# Interface changes in a minibinder against a DUF2493 domain-containing protein

The target is a DUF2493 domain-containing protein from Prevotellaceae.

Target sequence: MYIAIVGSRNAGNINLAQELEKRINIMEGDAIVSGGARGIDTLAASYAKERNLKLIELRPDYAKYGRGATFIRNRAIVEAADMVVAFWDGESRGTKYSIDYANKIGRTTLIVSI

Starting binder sequence: SYKEEIEEAYKKAKSASNKKELIEIVIKIAGDMIDEEDIKKMKNMSPDDLKLLAEIFYDLFKAMNEEDQ

Predicted starting complex, target first:
């Protein structure tokens, strides 16, 4: 299963592994999809490494898309995933966009408030 | 209304194939969310990329208006 982990650039003191594993049964063959940014994306990358999971990182192409780049990248992350886990502070517009898009295209979406 | 104008622009983007027309539609929808450097980059995008931008800025427009509800 491909699991997208999206979230704010400021992760605070969240224990991402604990929050993930109490909500979903992550299996050896699963893959993590993330954006390669700071914050939650960094914790997602560390989680994948510590659990020997495949990691797929999709980074924005600012040179090509300008200010649309992060949102184009966020759509691609959601499209690559079977489910989306969003660590959202209630204010991040990029994370809100990913949640809204995931719901729009019918992906299972879990929201973890941070 | 302005909201209806943006909705009509987005609907037009779905069927448009003309690159200049698509750029104009993205500019209308995005408004102040983009600047002249962003517009310059759009000139090098494909029609499919421009349709994608139109959808993204339309989704952002809707999200901003829903926050008032």
């Amino acid at each position: 299963m491909y699991i997208a982990i999206v979230g704010s650039r400021n992760a605070g003191n969240i224990n991402l592994a604990q929050e993930l594993e109490k909500r979903i049964n992550i299996m050896e063959g699963d893959a993590i999809v993330s954006g390669g940014a700071r914050g939650i994306d960094t914790l997602a990358a560390s989680y994948a490494k510590e659990r020997n999971l495949k990691l797929i990182e999709l980074r924005p192409d600012y040179a090509k898309y300008g200010r649309g780049a992060t949102f184009i990248r966020n759509r691609a992350i959601v499209e690559a995933a079977d489910m989306v886990v969003a660590f959202w502070d209630g204010e991040s517009r990029g994370t809100k966009y990913s949640i809204d898009y995931a719901n729009k295209i019918g992906r299972t979406t879990l929201i973890v408030s941070i | 209304s302005y909201k209806e104008e943006i909705e009509e622009a987005y609907k037009k983007a779905k069927s448009a194939s003309n690159k200049k027309e698509l750029i104009e539609i993205v500019i209308k929808i995005a408004g102040d969310m983009i600047d002249e450097e962003d517009i310059k980059k759009m000139k090098n995008m494909s029609p499919d990329d421009l349709k994608l931008l139109a959808e993204i800025f339309y989704d952002l427009f809707k999200a901003m208006n829903e926050e008032d509800q």

All structures and effects on binding described here come from computation, not from measurement.

## D49→E

Binder D49, in helix 4, forms a salt bridge with target K64 and both hydrogen-bonds to and rests against target Y65. With D49→E, predicted binding is improved, and the mutant becomes the parent sequence. E49 keeps the same interactions, while binder K41 now also contacts target K64. The longer side chain may reach its partners with less strain.

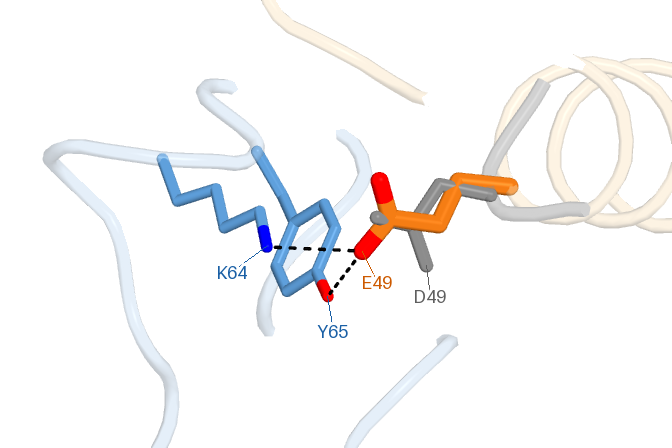
D49→E beside target K64 and Y65, with the old side chain gray, the new one orange and target residues blue. Throughout, dashed lines are the polar contacts of just the one model drawn; the text follows the consensus of the predictions, so the two can differ.

## F57→L and L60→F

In binder helix 4, F57 only grazes target G68, and L60 lies against target F71. Together, F57→L and L60→F are expected to hurt binding severely, and neither is kept. The mutant cannot be placed reliably on the target. Losing the ring at 57 or crowding at 60 could be responsible.

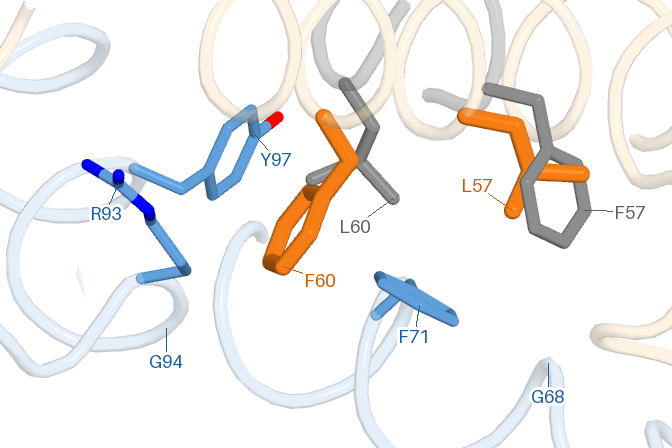
F57→L and L60→F with target G68, F71, R93, G94 and Y97.

## F57→E

F57→E puts an acid in place of the binder ring that skims target G68. Predicted binding is greatly reduced, so F57 stays. No dependable complex emerges. So light a contact hardly explains the loss, which suggests that the ring helps support the binder's own fold.

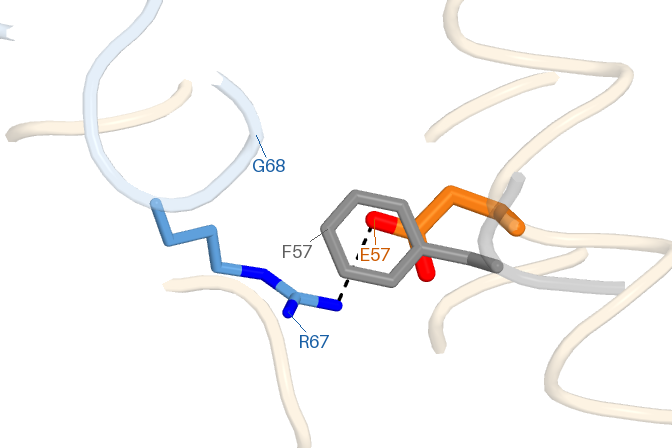
F57→E near target R67 and G68.

## D38→S and A63→V

Binder D38, in helix 3, holds target R67 through a salt bridge, a backbone hydrogen bond and packing, whereas binder A63 only brushes target K96. The mutant carrying D38→S and A63→V is predicted to bind far worse and is dropped. Its position on the target is uncertain. Loss of the charge pair with R67 is a plausible cause, though the changes are not separated here.

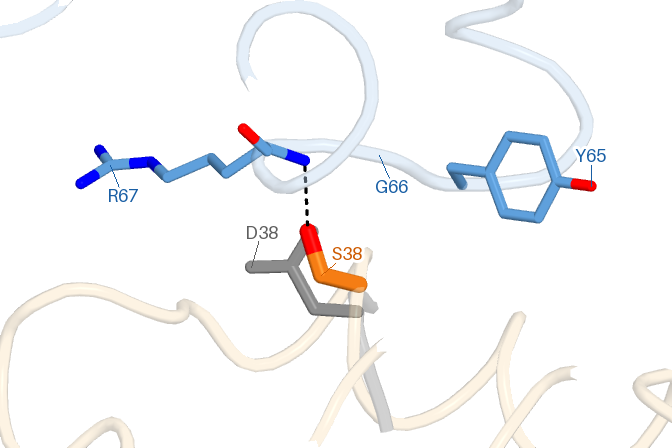
D38→S with target Y65, G66 and R67.

## M42→F and F57→Y

Binder M42, in helix 3, has no persistent target contact, and F57 sits just within reach of target G68. M42→F with F57→Y is expected to help, and both enter the parent sequence.

F42 still makes no lasting contact, and Y57 lightly touches target R67 and G68. Binder K41 gains a hydrogen bond to the backbone of target A63, and binder L60 now meets target Y97 as binder D59 loses its hydrogen bond and packing there. The helices may settle differently, but neither change can be credited alone.

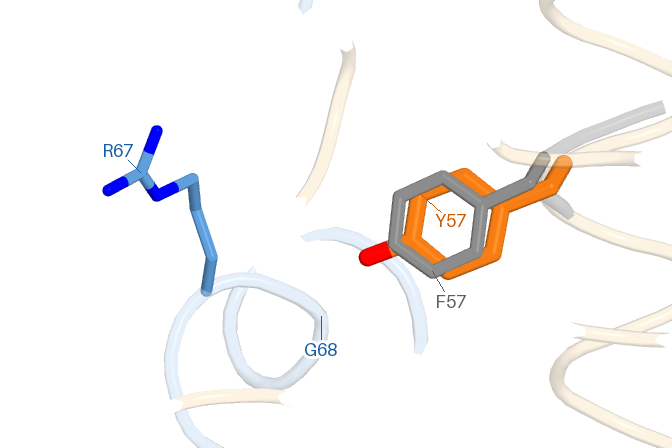
F57→Y beside target R67 and G68.

## M64→D

Binder M64, late in helix 4, makes no consistent contact with the target. Predicted binding is improved by M64→D, which is carried forward. D64 forms a salt bridge with target R93, so the gain probably comes from pairing with a positive charge that methionine could not use.

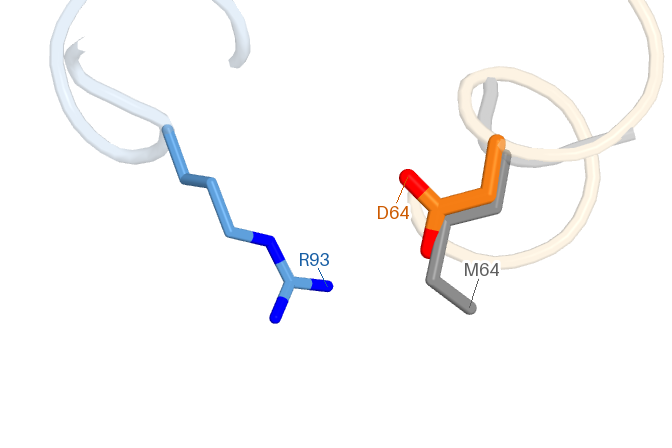
M64→D with target R93.

## Y57→E and A63→D

Binder Y57 grazes target R67 and G68, and binder A63 grazes target K96 and D100. With Y57→E and A63→D, predicted binding is sharply reduced, and the parent sequence stands. No reliable binding mode is found. Glutamate at 57 may be enough to explain this, as in F57→E, though repulsion between binder D63 and target D100 could contribute.

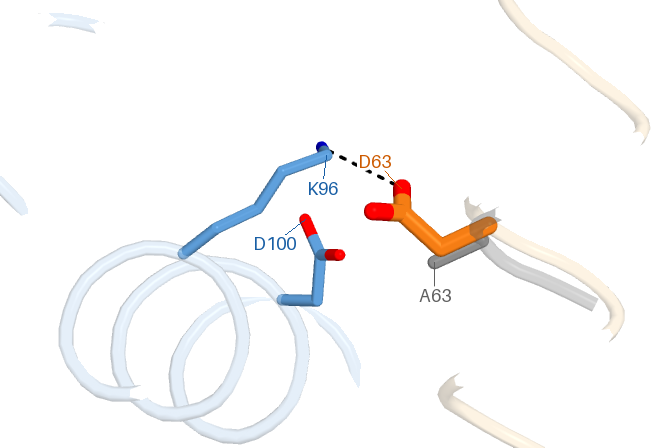
A63→D near target K96 and D100.

## D38→A

D38→A removes the binder carboxylate that engages the side chain and backbone of target R67. This mutant is predicted to bind far worse and is not kept. It has no well-defined placement on the target. Because the change is made alone, it supports the view that D38 anchors the binder at R67.

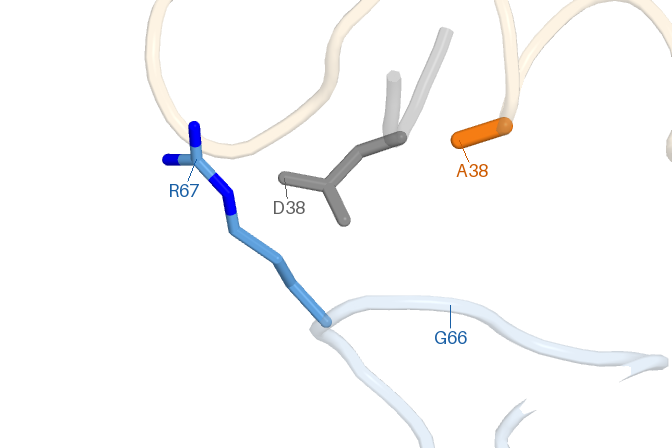
D38→A with target G66 and R67.

## K41→L

Binder K41, in helix 3, lies along target A63 through G66 and hydrogen-bonds to the backbone of that A63. K41→L leaves predicted binding essentially unchanged, and the parent sequence retains lysine. L41 only skims target Y62 through G66, so the lysine's closer contacts apparently add little net benefit.

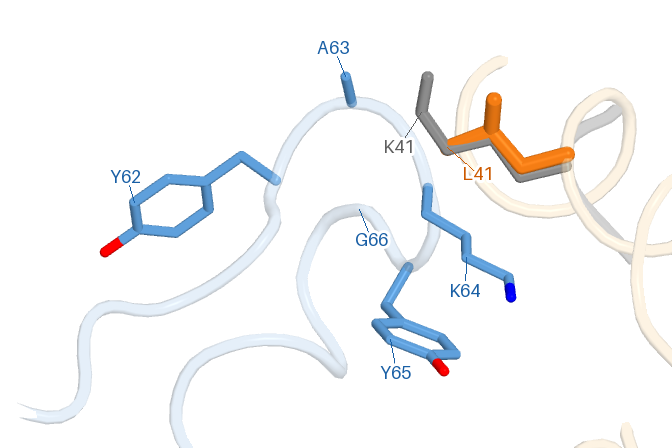
K41→L alongside target Y62 through G66.

## L53→K

Binder L53, in helix 4, rests on target I72. L53→K is expected to hurt badly and is discarded. The complex can no longer be modelled with confidence, probably because a charged group is costly to bury against a nonpolar surface.

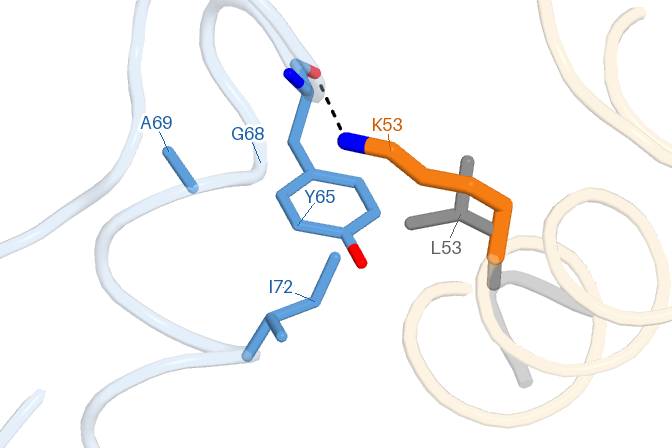
L53→K with target Y65, G68, A69 and I72.

## E55→Y

Binder E55, in helix 4, forms salt bridges with target R75 and K104. Predicted binding is greatly reduced by E55→Y, so glutamate stays. Y55 makes only a glancing contact with R75, and binder K41 comes away from target Y65. A bulky neutral ring seems a poor substitute for an acid between these basic residues.

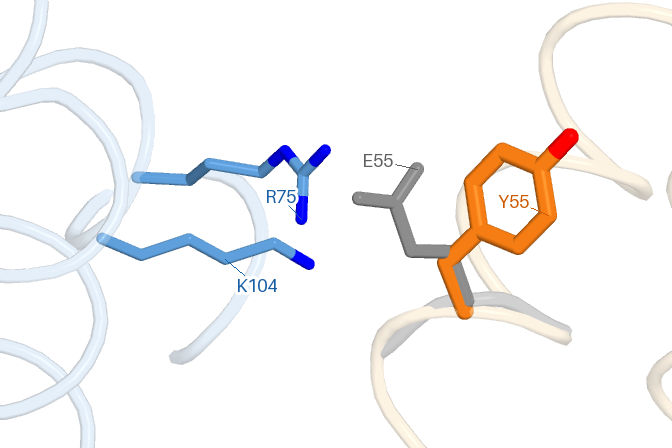
E55→Y near target R75 and K104.

## D59→T

One helical turn along, binder D59 pairs with target K104. The D59→T mutant is predicted to bind much worse and is set aside. T59 sits against target Y97, but the salt bridge is gone, as is the packing of binder K41 with target Y65 and of binder I56 with target R75. The new contact apparently cannot repay these losses.

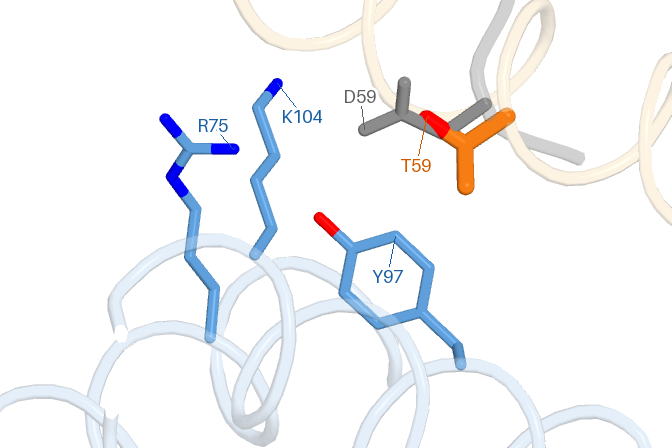
D59→T with target R75, Y97 and K104.

## L52→N

Binder L52, in helix 4, fits against target I72 and R75. With L52→N, predicted binding is strongly reduced, and leucine is retained. N52 loses I72 and scarcely reaches R75. Its polar amide probably offers too little nonpolar surface for this patch.

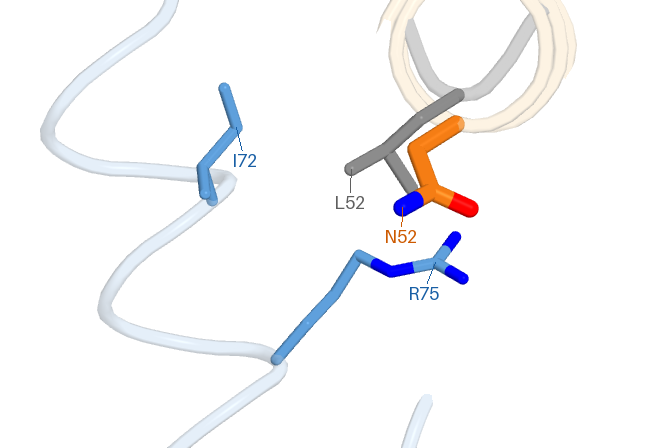
L52→N beside target I72 and R75.

## D68→E

Binder D68, in the C-terminal tail, has no stable contact with the target. Predicted binding is about the same after D68→E, and the change is not adopted. E68 likewise finds no regular partner, which fits a conservative swap outside the interface.

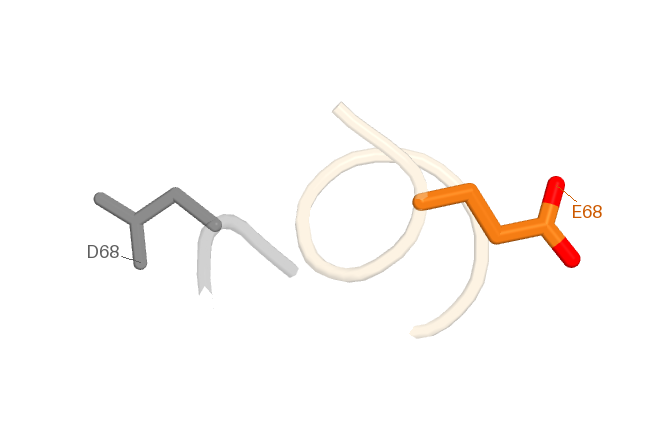
D68→E, with the old binder overlaid on the new pose and no target residue near enough to draw.

## M33→Q and Y57→M

Binder M33, in a loop, lightly touches target R67 and R93, as binder Y57 does target R67 and G68. M33→Q with Y57→M is expected to hurt greatly, and neither is carried forward. Q33 gains a hydrogen bond to R93, while M57 only brushes G68. Binder K41 loses its hydrogen bond to target A63 and its packing with target Y65. The other mutants at 57 point to the missing ring, although Q33 cannot be ruled out.

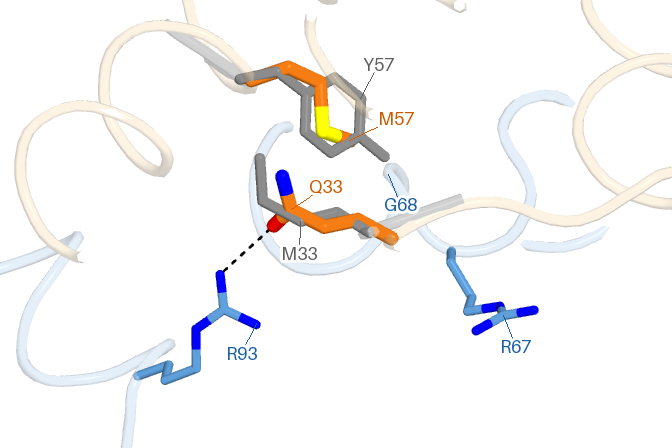
M33→Q and Y57→M with target R67, G68 and R93.

## L52→T

L52→T shortens the binder side chain that lies on target I72 and R75. Predicted binding is roughly unchanged, and the parent sequence keeps L52. T52 gives up I72 but stays against R75. Threonine's methyl group may preserve the packing that asparagine could not.

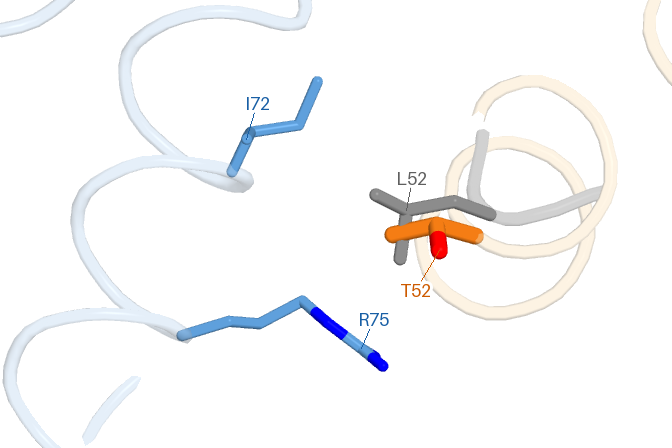
L52→T near target I72 and R75.

## L53→F

L53→F enlarges the binder residue that contacts target I72. The mutant is predicted to bind about as well as the parent sequence, which stays as it is. F53 spreads across target Y65, G68 and I72. The site appears to accept a larger nonpolar group without rewarding the added contact.

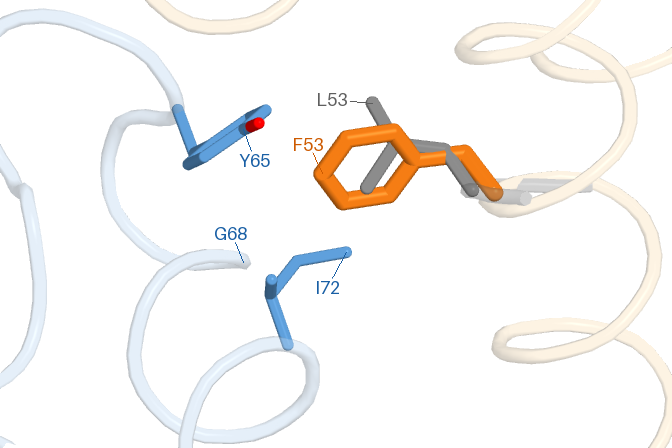
L53→F with target Y65, G68 and I72.

## E55→K

E55→K reverses the binder charge that pairs with target R75 and K104. Predicted binding is reduced, and the change is rejected. K55 lies close to the like charge of K104, and binder K41 no longer rests on target Y65. Lost salt bridges probably account for both results at 55, but the contacts do not explain why lysine costs less than tyrosine.

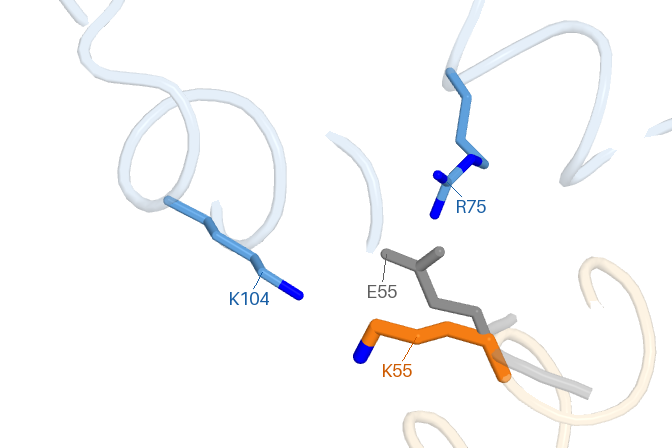
E55→K beside target R75 and K104.

## Y57→L

Y57→L replaces the binder ring at the edge of target R67 and G68 with a branched aliphatic group. The mutant is predicted to bind far worse, so tyrosine remains. No trustworthy arrangement of the complex is obtained. Hydrophobicity alone seems insufficient here, and the ring's size or flat shape may hold the binding surface in place.

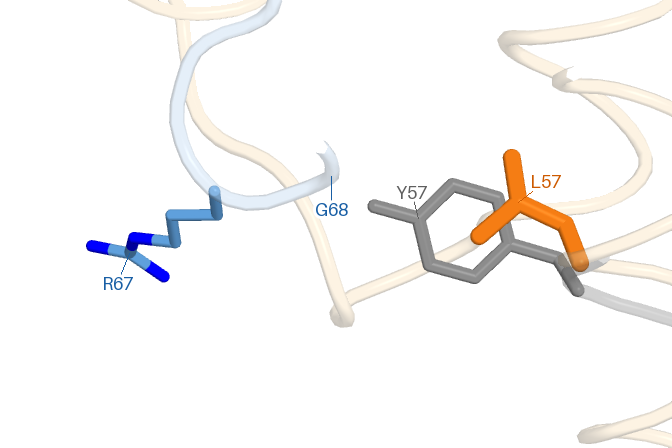
Y57→L with target R67 and G68.

## The combined changes: M42→F, D49→E, F57→Y and M64→D

The best design carries these changes. It is predicted to bind far better than the starting binder, and its interface is modelled with confidence.

Final binder sequence: SYKEEIEEAYKKAKSASNKKELIEIVIKIAGDMIDEEDIKKFKNMSPDELKLLAEIYYDLFKADNEEDQ

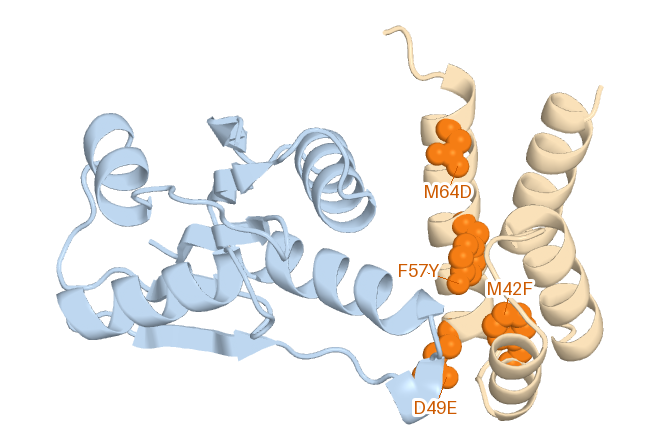
The whole final complex, with the target pale blue, the binder pale orange and side chains that differ from the start as orange spheres.

The predictions favor a binder that surrounds a nonpolar center with acids facing the target's basic residues. Binder D38 at target R67, E55 at target R75 and K104, and D59 at target K104 are all costly to replace. Glutamate is preferred to aspartate at binder position 49, opposite target K64 and Y65, and aspartate at binder position 64 adds a useful pairing with target R93. Binder D35 also pairs with target R67 but is untested.

In the center, binder L52, L53, I56 and L60 cover target F71, I72, R75 and Y97. Position 52 accepts leucine or threonine, and position 53 leucine or phenylalanine, while I56 and L60 are never changed on their own. Binder position 57 favors phenylalanine or tyrosine despite its faint contact with the target, whereas the closely engaged K41 tolerates leucine.

The predictions argue against neutralizing or reversing the anchoring acids, placing asparagine at 52 or lysine at 53, and removing the aromatic ring at 57.